Client: My target is a DUF2513 domain-containing protein from Bacillus: MELKHDCIRDLLLALEKNLGLYRALKKSEILEMESLKKYSLEDIVYTISKLKEAGYIKAKFYLGGEFLVSEITYDGHQFLDNVRDPEVWAMTKTSASKVGGASLNILKEIALTYVKQKLGLS

My starting binder is this nanobody: QVQLQESGGGLVQAGGSLRLSCAASGNLLNILLMGWYRQAPGKEREFVAGIFPSGLTVYADSVKGRFTISRDNAKNTVYLQMNSLKPEDTAVYYCAVIQVVIGGSLVLLDYWGQGTQVTVSS

A model of the two together, with the target as the first chain:
Amino acid sequence: MELKHDCIRDLLLALEKNLGLYRALKKSEILEMESLKKYSLEDIVYTISKLKEAGYIKAKFYLGGEFLVSEITYDGHQFLDNVRDPEVWAMTKTSASKVGGASLNILKEIALTYVKQKLGLS
Amino acid sequence: QVQLQESGGGLVQAGGSLRLSCAASGNLLNILLMGWYRQAPGKEREFVAGIFPSGLTVYADSVKGRFTISRDNAKNTVYLQMNSLKPEDTAVYYCAVIQVVIGGSLVLLDYWGQGTQVTVSS
């Protein structure tokens, strides 16, 4: 199962917009979001599972294939902030191909380098 | 300009070990990755291992558990410890540096050494 990089960013942006202090999102709510309709159920579920594994979101999976996303974590917000800039994101994806694919940790490292360079901090 | 000098290649029997070294000099600002690629006869150059400025390492699946990349920041040198070598590891090994440069937009510059031959006999 391939981890689609754009699904990572689009899912985090959609969660940022729709999660609230007292509002978690269930499977049906996530699948109905306009920005996510271009992705299959399998892509969305796989991306949620990997974001949970990486500690970027809090999510629970239930019997019968239901899931609930309750939070973007501190690390998840930091990752999203680094990849929010479309130029940084495009270059991050291009760079990931040079290392034979990329885990979330590798994408984070690449994006951070570009953010630092763009700000003149490196 | 970045200059790279590899050393440590040679002929070794299957199951043996080699340690490659790559000394980097020149303008070493804004490095995204230092690492190793290899090219076997009749094949495309492929990623082997890399190390990010943070110390995070990444490996191709074919070498995980057998190869270890490390870095000596004081000498601007990266090392590739290759254990449990197989005939399939026979290739020219290239040291590489990927640098990020801003010139209006983000730009990648790839620097390569001349390569060092590794031959693994059965």

How does it sit on the target?

Consultant: The structures and binding changes here are computed predictions, not observations. Numbering runs sequentially along each chain, with no antibody scheme.

The nanobody covers a mostly helical surface. In CDR1, Asn30 hydrogen-bonds to target Gln117 and Ser122, and Leu32 rests on target Ile110 and Thr113. In CDR2, Phe52, Ser54, Leu56 and Val58 gather around target Ile106 and Glu109. CDR3 lays Val100, Ile102, Leu106 and Leu108 across target Met91, Tyr114 and Gln117, while its Asp110 pairs with target Lys98. Framework residues Tyr37 and Phe47 meet target Lys98 and Val99.

Client: Is complex formation favoured or disfavoured by the binder mutation L56G?

Consultant: Neither, in the prediction, so the starting sequence remains the working design. Leu56 lies against target Asn105, Ile106 and Glu109, whereas glycine only grazes Glu109. That packing appears dispensable.

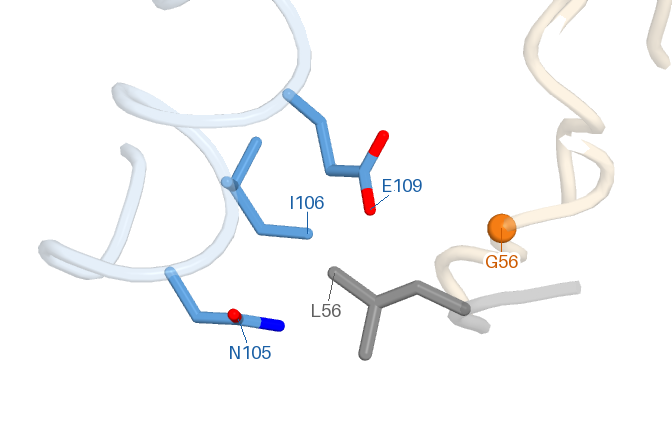
L56G beside target Asn105, Ile106 and Glu109, with the old side chain gray, the new residue orange and the target's residues blue. Only one of the repeated predictions is pictured each time, with dashes for its possible hydrogen bonds; some don't hold up in repeat predictions, and the text doesn't count them.

Client: Is the L56Y mutant worth pursuing for binding?

Consultant: Not for binding, which is predicted to be about unchanged, so Leu56 stays. Tyrosine still meets target Asn105 and Glu109, but neither it nor binder Phe52 retains the packing against target Ile106. Position 56 seems tolerant of very different sizes.

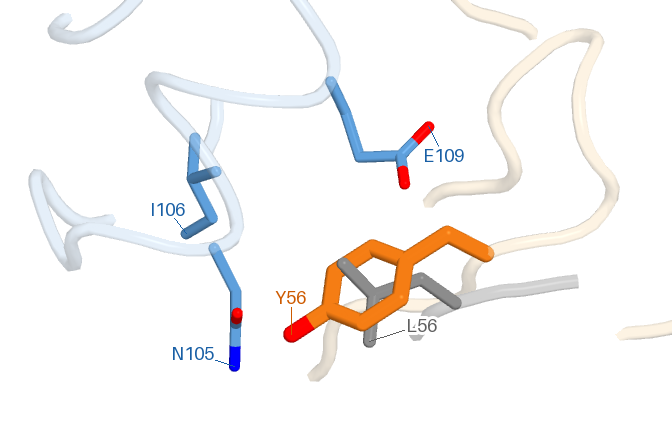
L56Y with target Asn105, Ile106 and Glu109.

Client: Do V101R, I102L and G103R together strengthen or weaken the complex?

Consultant: They strengthen the modelled complex, and all three enter the working design. In CDR3, Leu102 rests on target Gln117 as isoleucine does. Arg101 just brushes Gln117, and Arg103, like the old valine and glycine, finds no lasting partner. Binder Val100 gains target Thr113, while binder Asn30 loses its bond to target Ser122 and binder Ile98 eases off target Lys98. These shifts offer no clear explanation, and no single mutation can take the credit.

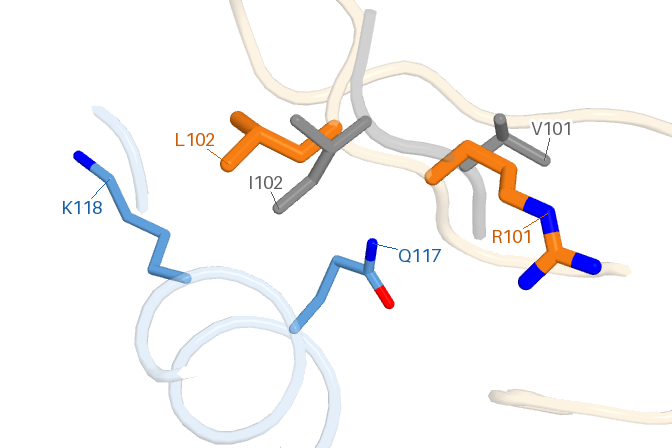
I102L and V101R near target Gln117 and Lys118.

Client: Is complex formation favoured or disfavoured by L32I, L33F and S54N?

Consultant: Strongly disfavoured, by prediction, so they are dropped. In the working design, Leu32 sits on target Ile110 and Thr113, Leu33 skims target Val99, and Ser54 hydrogen-bonds to target Glu109. The mutant cannot be placed reliably. Reshaping CDR1 or disturbing the CDR2 bond might be responsible, but the effects cannot be separated.

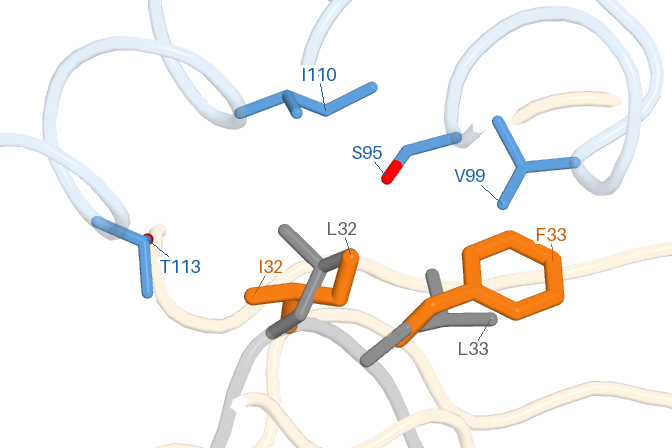
L32I and L33F with target Ser95, Val99, Ile110 and Thr113.

Client: Is a mutant with I31L, F52N and L108M worth pursuing?

Consultant: No, it is predicted to bind far worse. Binder Ile31 hardly reaches target Thr113, but Phe52 covers target Ile106, Glu109 and Ile110, and Leu108 lies against target Lys98 and Tyr114. No dependable arrangement emerges for the mutant. Swapping an aromatic ring for a small polar amide over those isoleucines is one plausible cause.

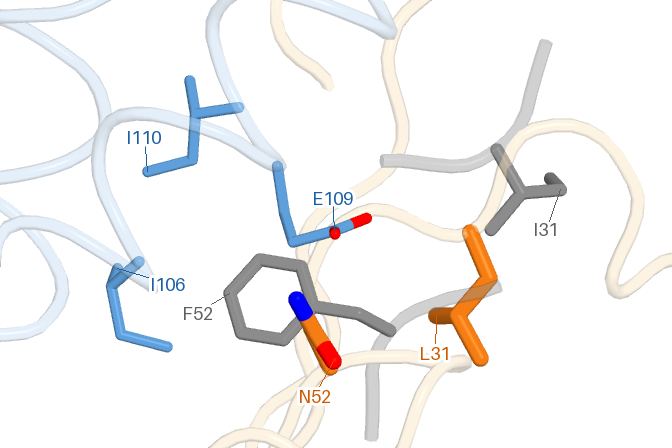
F52N and I31L with target Ile106, Glu109 and Ile110.

Client: Does L33M strengthen or weaken the complex?

Consultant: It is expected to do neither, so Leu33 stays. Methionine settles against target Val99, which leucine only skims. Binder Leu32 and Phe52 also reach that valine, and binder Phe47 meets target Gly100. Extra contact need not improve predicted binding.

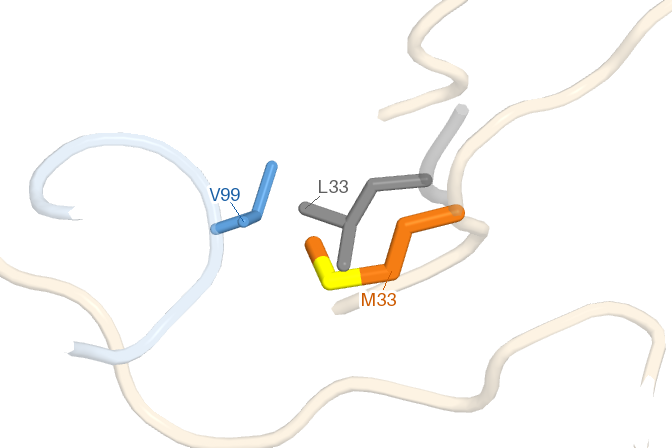
L33M beside target Val99.

Client: Is complex formation favoured or disfavoured by D110L?

Consultant: Favoured in the prediction, and it joins the working design. In CDR3, Asp110 forms a salt bridge with target Lys98, while leucine has no persistent target contact in this mutant. Binder Leu108 also trades target Tyr114 for Ser95. The contacts do not explain the gain, though a salt bridge can cost as much in lost hydration as it returns.

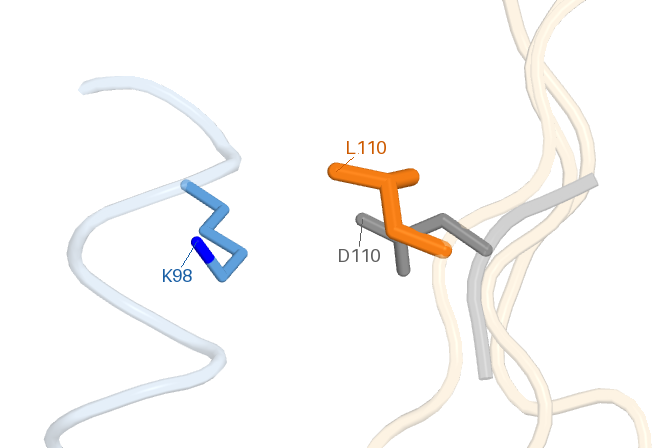
D110L beside target Lys98.

Client: Is the V107E mutant worth pursuing?

Consultant: Not for binding, which is computed to be much the same, so Val107 stays. Either side chain merely grazes target Met91 and Tyr114, which may be why a charge is tolerated at this CDR3 position. Binder Asn30 regains its bond to target Ser122 without evident benefit.

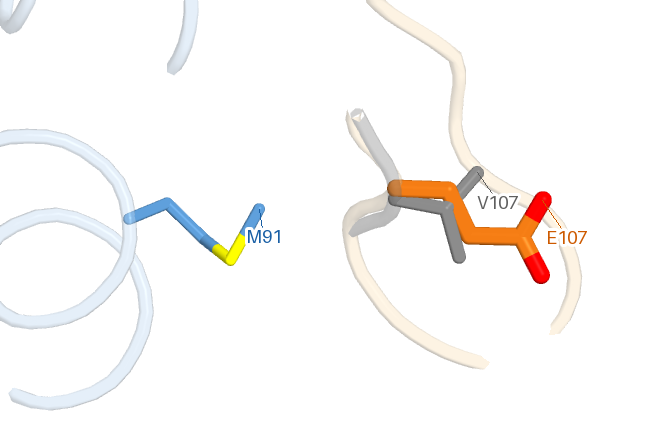
V107E beside target Met91.

Client: Do F52P, S105Y and V107T strengthen or weaken the complex?

Consultant: They greatly weaken the predicted complex and are discarded. Binder Ser105 hardly meets target Glu87, and Val107 is similarly peripheral, whereas Phe52 lies on target Ile106, Glu109 and Ile110. The mutant's placement is uncertain. Proline removes the aromatic ring and constrains the backbone, making it a suspect, although the other mutations may contribute.

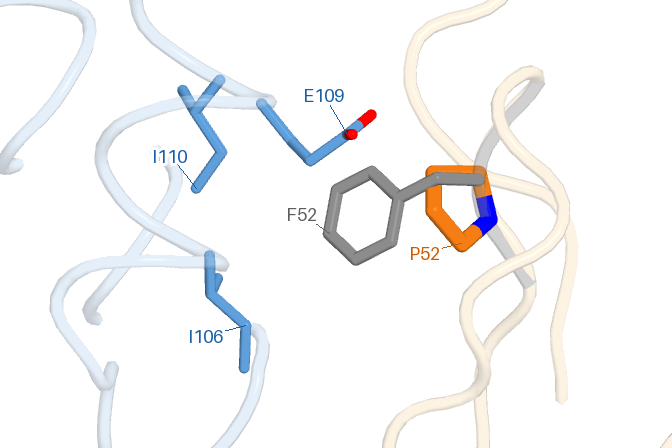
F52P laid onto the working design's pose, with target Ile106, Glu109 and Ile110.

Client: Is complex formation favoured or disfavoured by I98L?

Consultant: Favoured, according to the model, so the working design takes it. At the base of CDR3, isoleucine lightly touches target Lys98, and leucine touches target Val99 just as lightly. That explains little, though the different branching may help the loop settle.

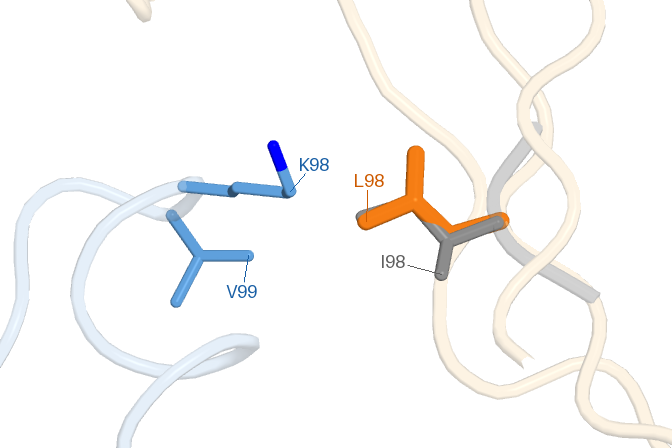
I98L with target Lys98 and Val99.

Client: Is the F52G mutant worth pursuing?

Consultant: No, its predicted binding is far worse, so Phe52 stays. The ring presses against target Glu109 and Ile110, while glycine scarcely reaches Glu109. Binder Pro53 and the Ser54 backbone gain contact with that glutamate, and binder Leu56 with target Ile106, without making up the loss. This mutation isolates position 52, and suggests that its ring supplies important nonpolar cover.

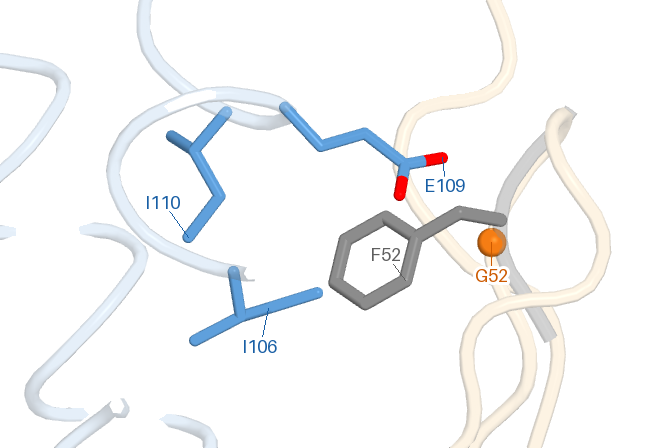
F52G with target Ile106, Glu109 and Ile110.

Client: Does L102H strengthen or weaken the complex?

Consultant: Neither, as modelled, so Leu102 remains. Histidine keeps leucine's contact with target Gln117 and adds target Lys118. This polar patch seems to accept either side chain.

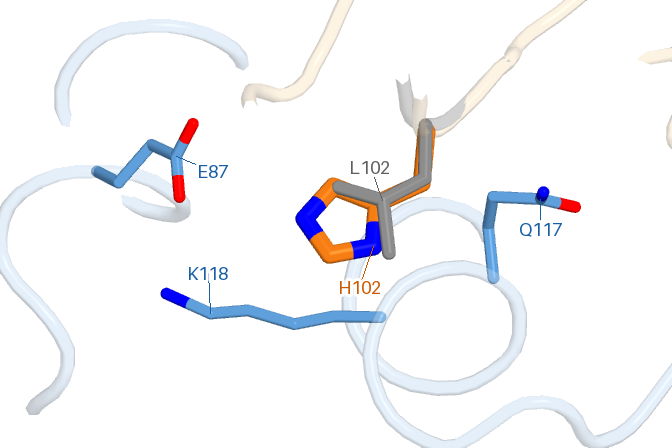
L102H with target Glu87, Gln117 and Lys118.

Client: Is complex formation favoured or disfavoured by L106R?

Consultant: Heavily disfavoured in the prediction, so Leu106 stays. This CDR3 leucine nestles among target Glu87, Val88, Met91, Tyr114, Gln117 and Lys118, with its backbone hydrogen-bonded to Glu87. Arginine bonds to the Gln117 backbone but retains only the Gln117 and Lys118 packing, and binder Val100 loses target Thr113. A long, charged side chain probably suits the pocket's hydrophobic lining poorly.

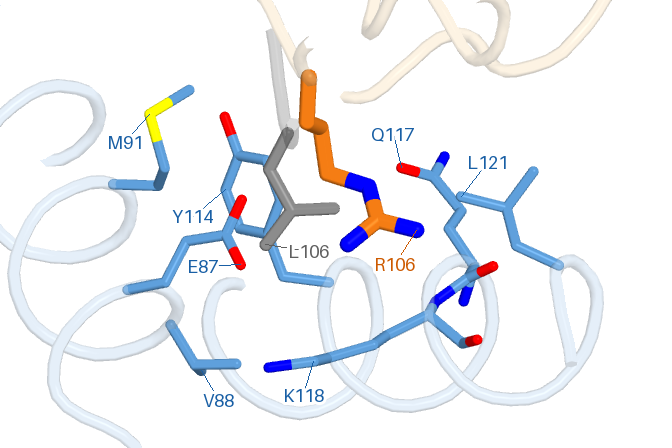
L106R among target Glu87, Val88, Met91, Tyr114, Gln117 and Lys118.

Client: Is a mutant with F52I, L106T and L110Y worth pursuing?

Consultant: No, it is expected to bind far worse. In the working design, Phe52 covers target Glu109 and Ile110, Leu106 fills its pocket, and Leu110 now leans on target Lys98. The mutant has no trustworthy bound structure. Shrinking both Phe52 and Leu106 could account for the loss, but the tyrosine's share is unknown.

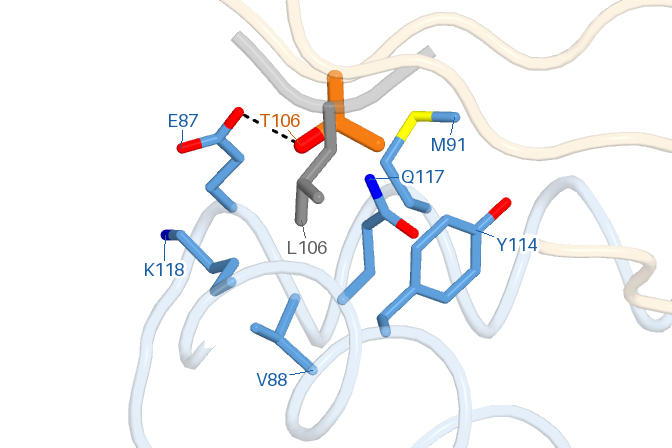
L106T among target Glu87, Val88, Met91, Tyr114, Gln117 and Lys118.

Client: Does L102M strengthen or weaken the complex?

Consultant: Neither, by prediction, and Leu102 is kept. Methionine rests on target Gln117 as leucine and histidine do, so this contact appears to need no particular shape.

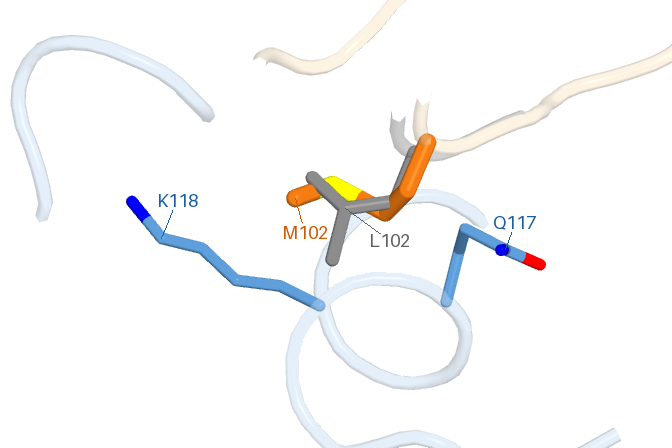
L102M beside target Gln117 and Lys118.

Client: Is complex formation favoured or disfavoured by R101I?

Consultant: Neither; predicted formation is essentially unaffected, and Arg101 stays. Both side chains only brush target Gln117, although binder Leu108 loses target Ser95 in the mutant. A positive charge seems unnecessary here.

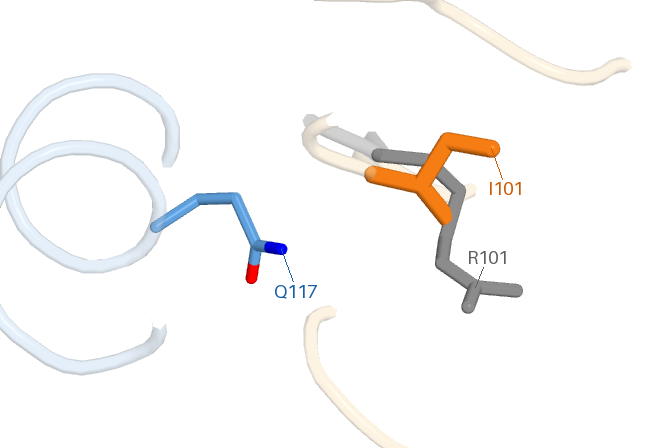
R101I beside target Gln117.

Client: Which design comes out best overall?

Consultant: The working design, carrying I98L, V101R, I102L, G103R and D110L: QVQLQESGGGLVQAGGSLRLSCAASGNLLNILLMGWYRQAPGKEREFVAGIFPSGLTVYADSVKGRFTISRDNAKNTVYLQMNSLKPEDTAVYYCAVLQVRLRGSLVLLLYWGQGTQVTVSS

It is predicted to bind far better than the starting design, and its interface is modelled with confidence.

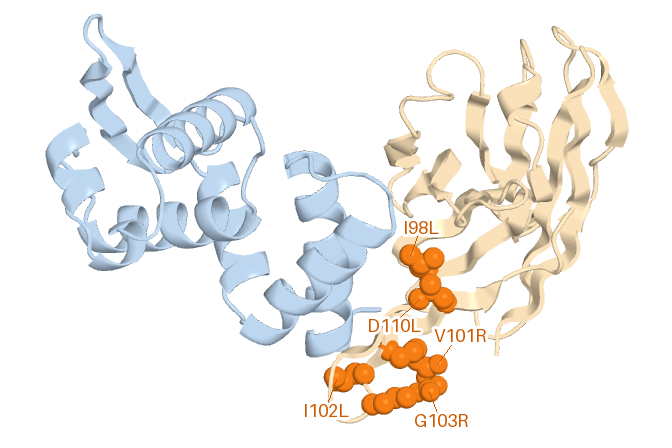
The whole final complex, with the target pale blue, the binder pale orange and the side chains that differ from the start as orange spheres.

Client: What does this target want from a binder?

Consultant: The predictions favour two hydrophobic anchors: an aromatic ring at binder position 52, over target Glu109 and Ile110, and leucine at 106, in the pocket lined by target Val88, Met91 and Tyr114. Around them, the best design keeps nonpolar packing from its Leu32, Phe47, Val58, Val100 and Leu108, and hydrogen bonds from its Asn30, Tyr37 and Ser54, though none of these is mutated alone.

They also favour leucine at binder positions 98 and 110, near target Lys98 and Val99, and V101R, I102L and G103R as a group. Binder positions 56, 101, 102 and 107 tolerate the single mutations tried, and 33 accepts methionine. Avoid removing the ring at 52, putting arginine at 106, or combining L32I, L33F and S54N, and do not expect added contacts alone to improve predicted binding.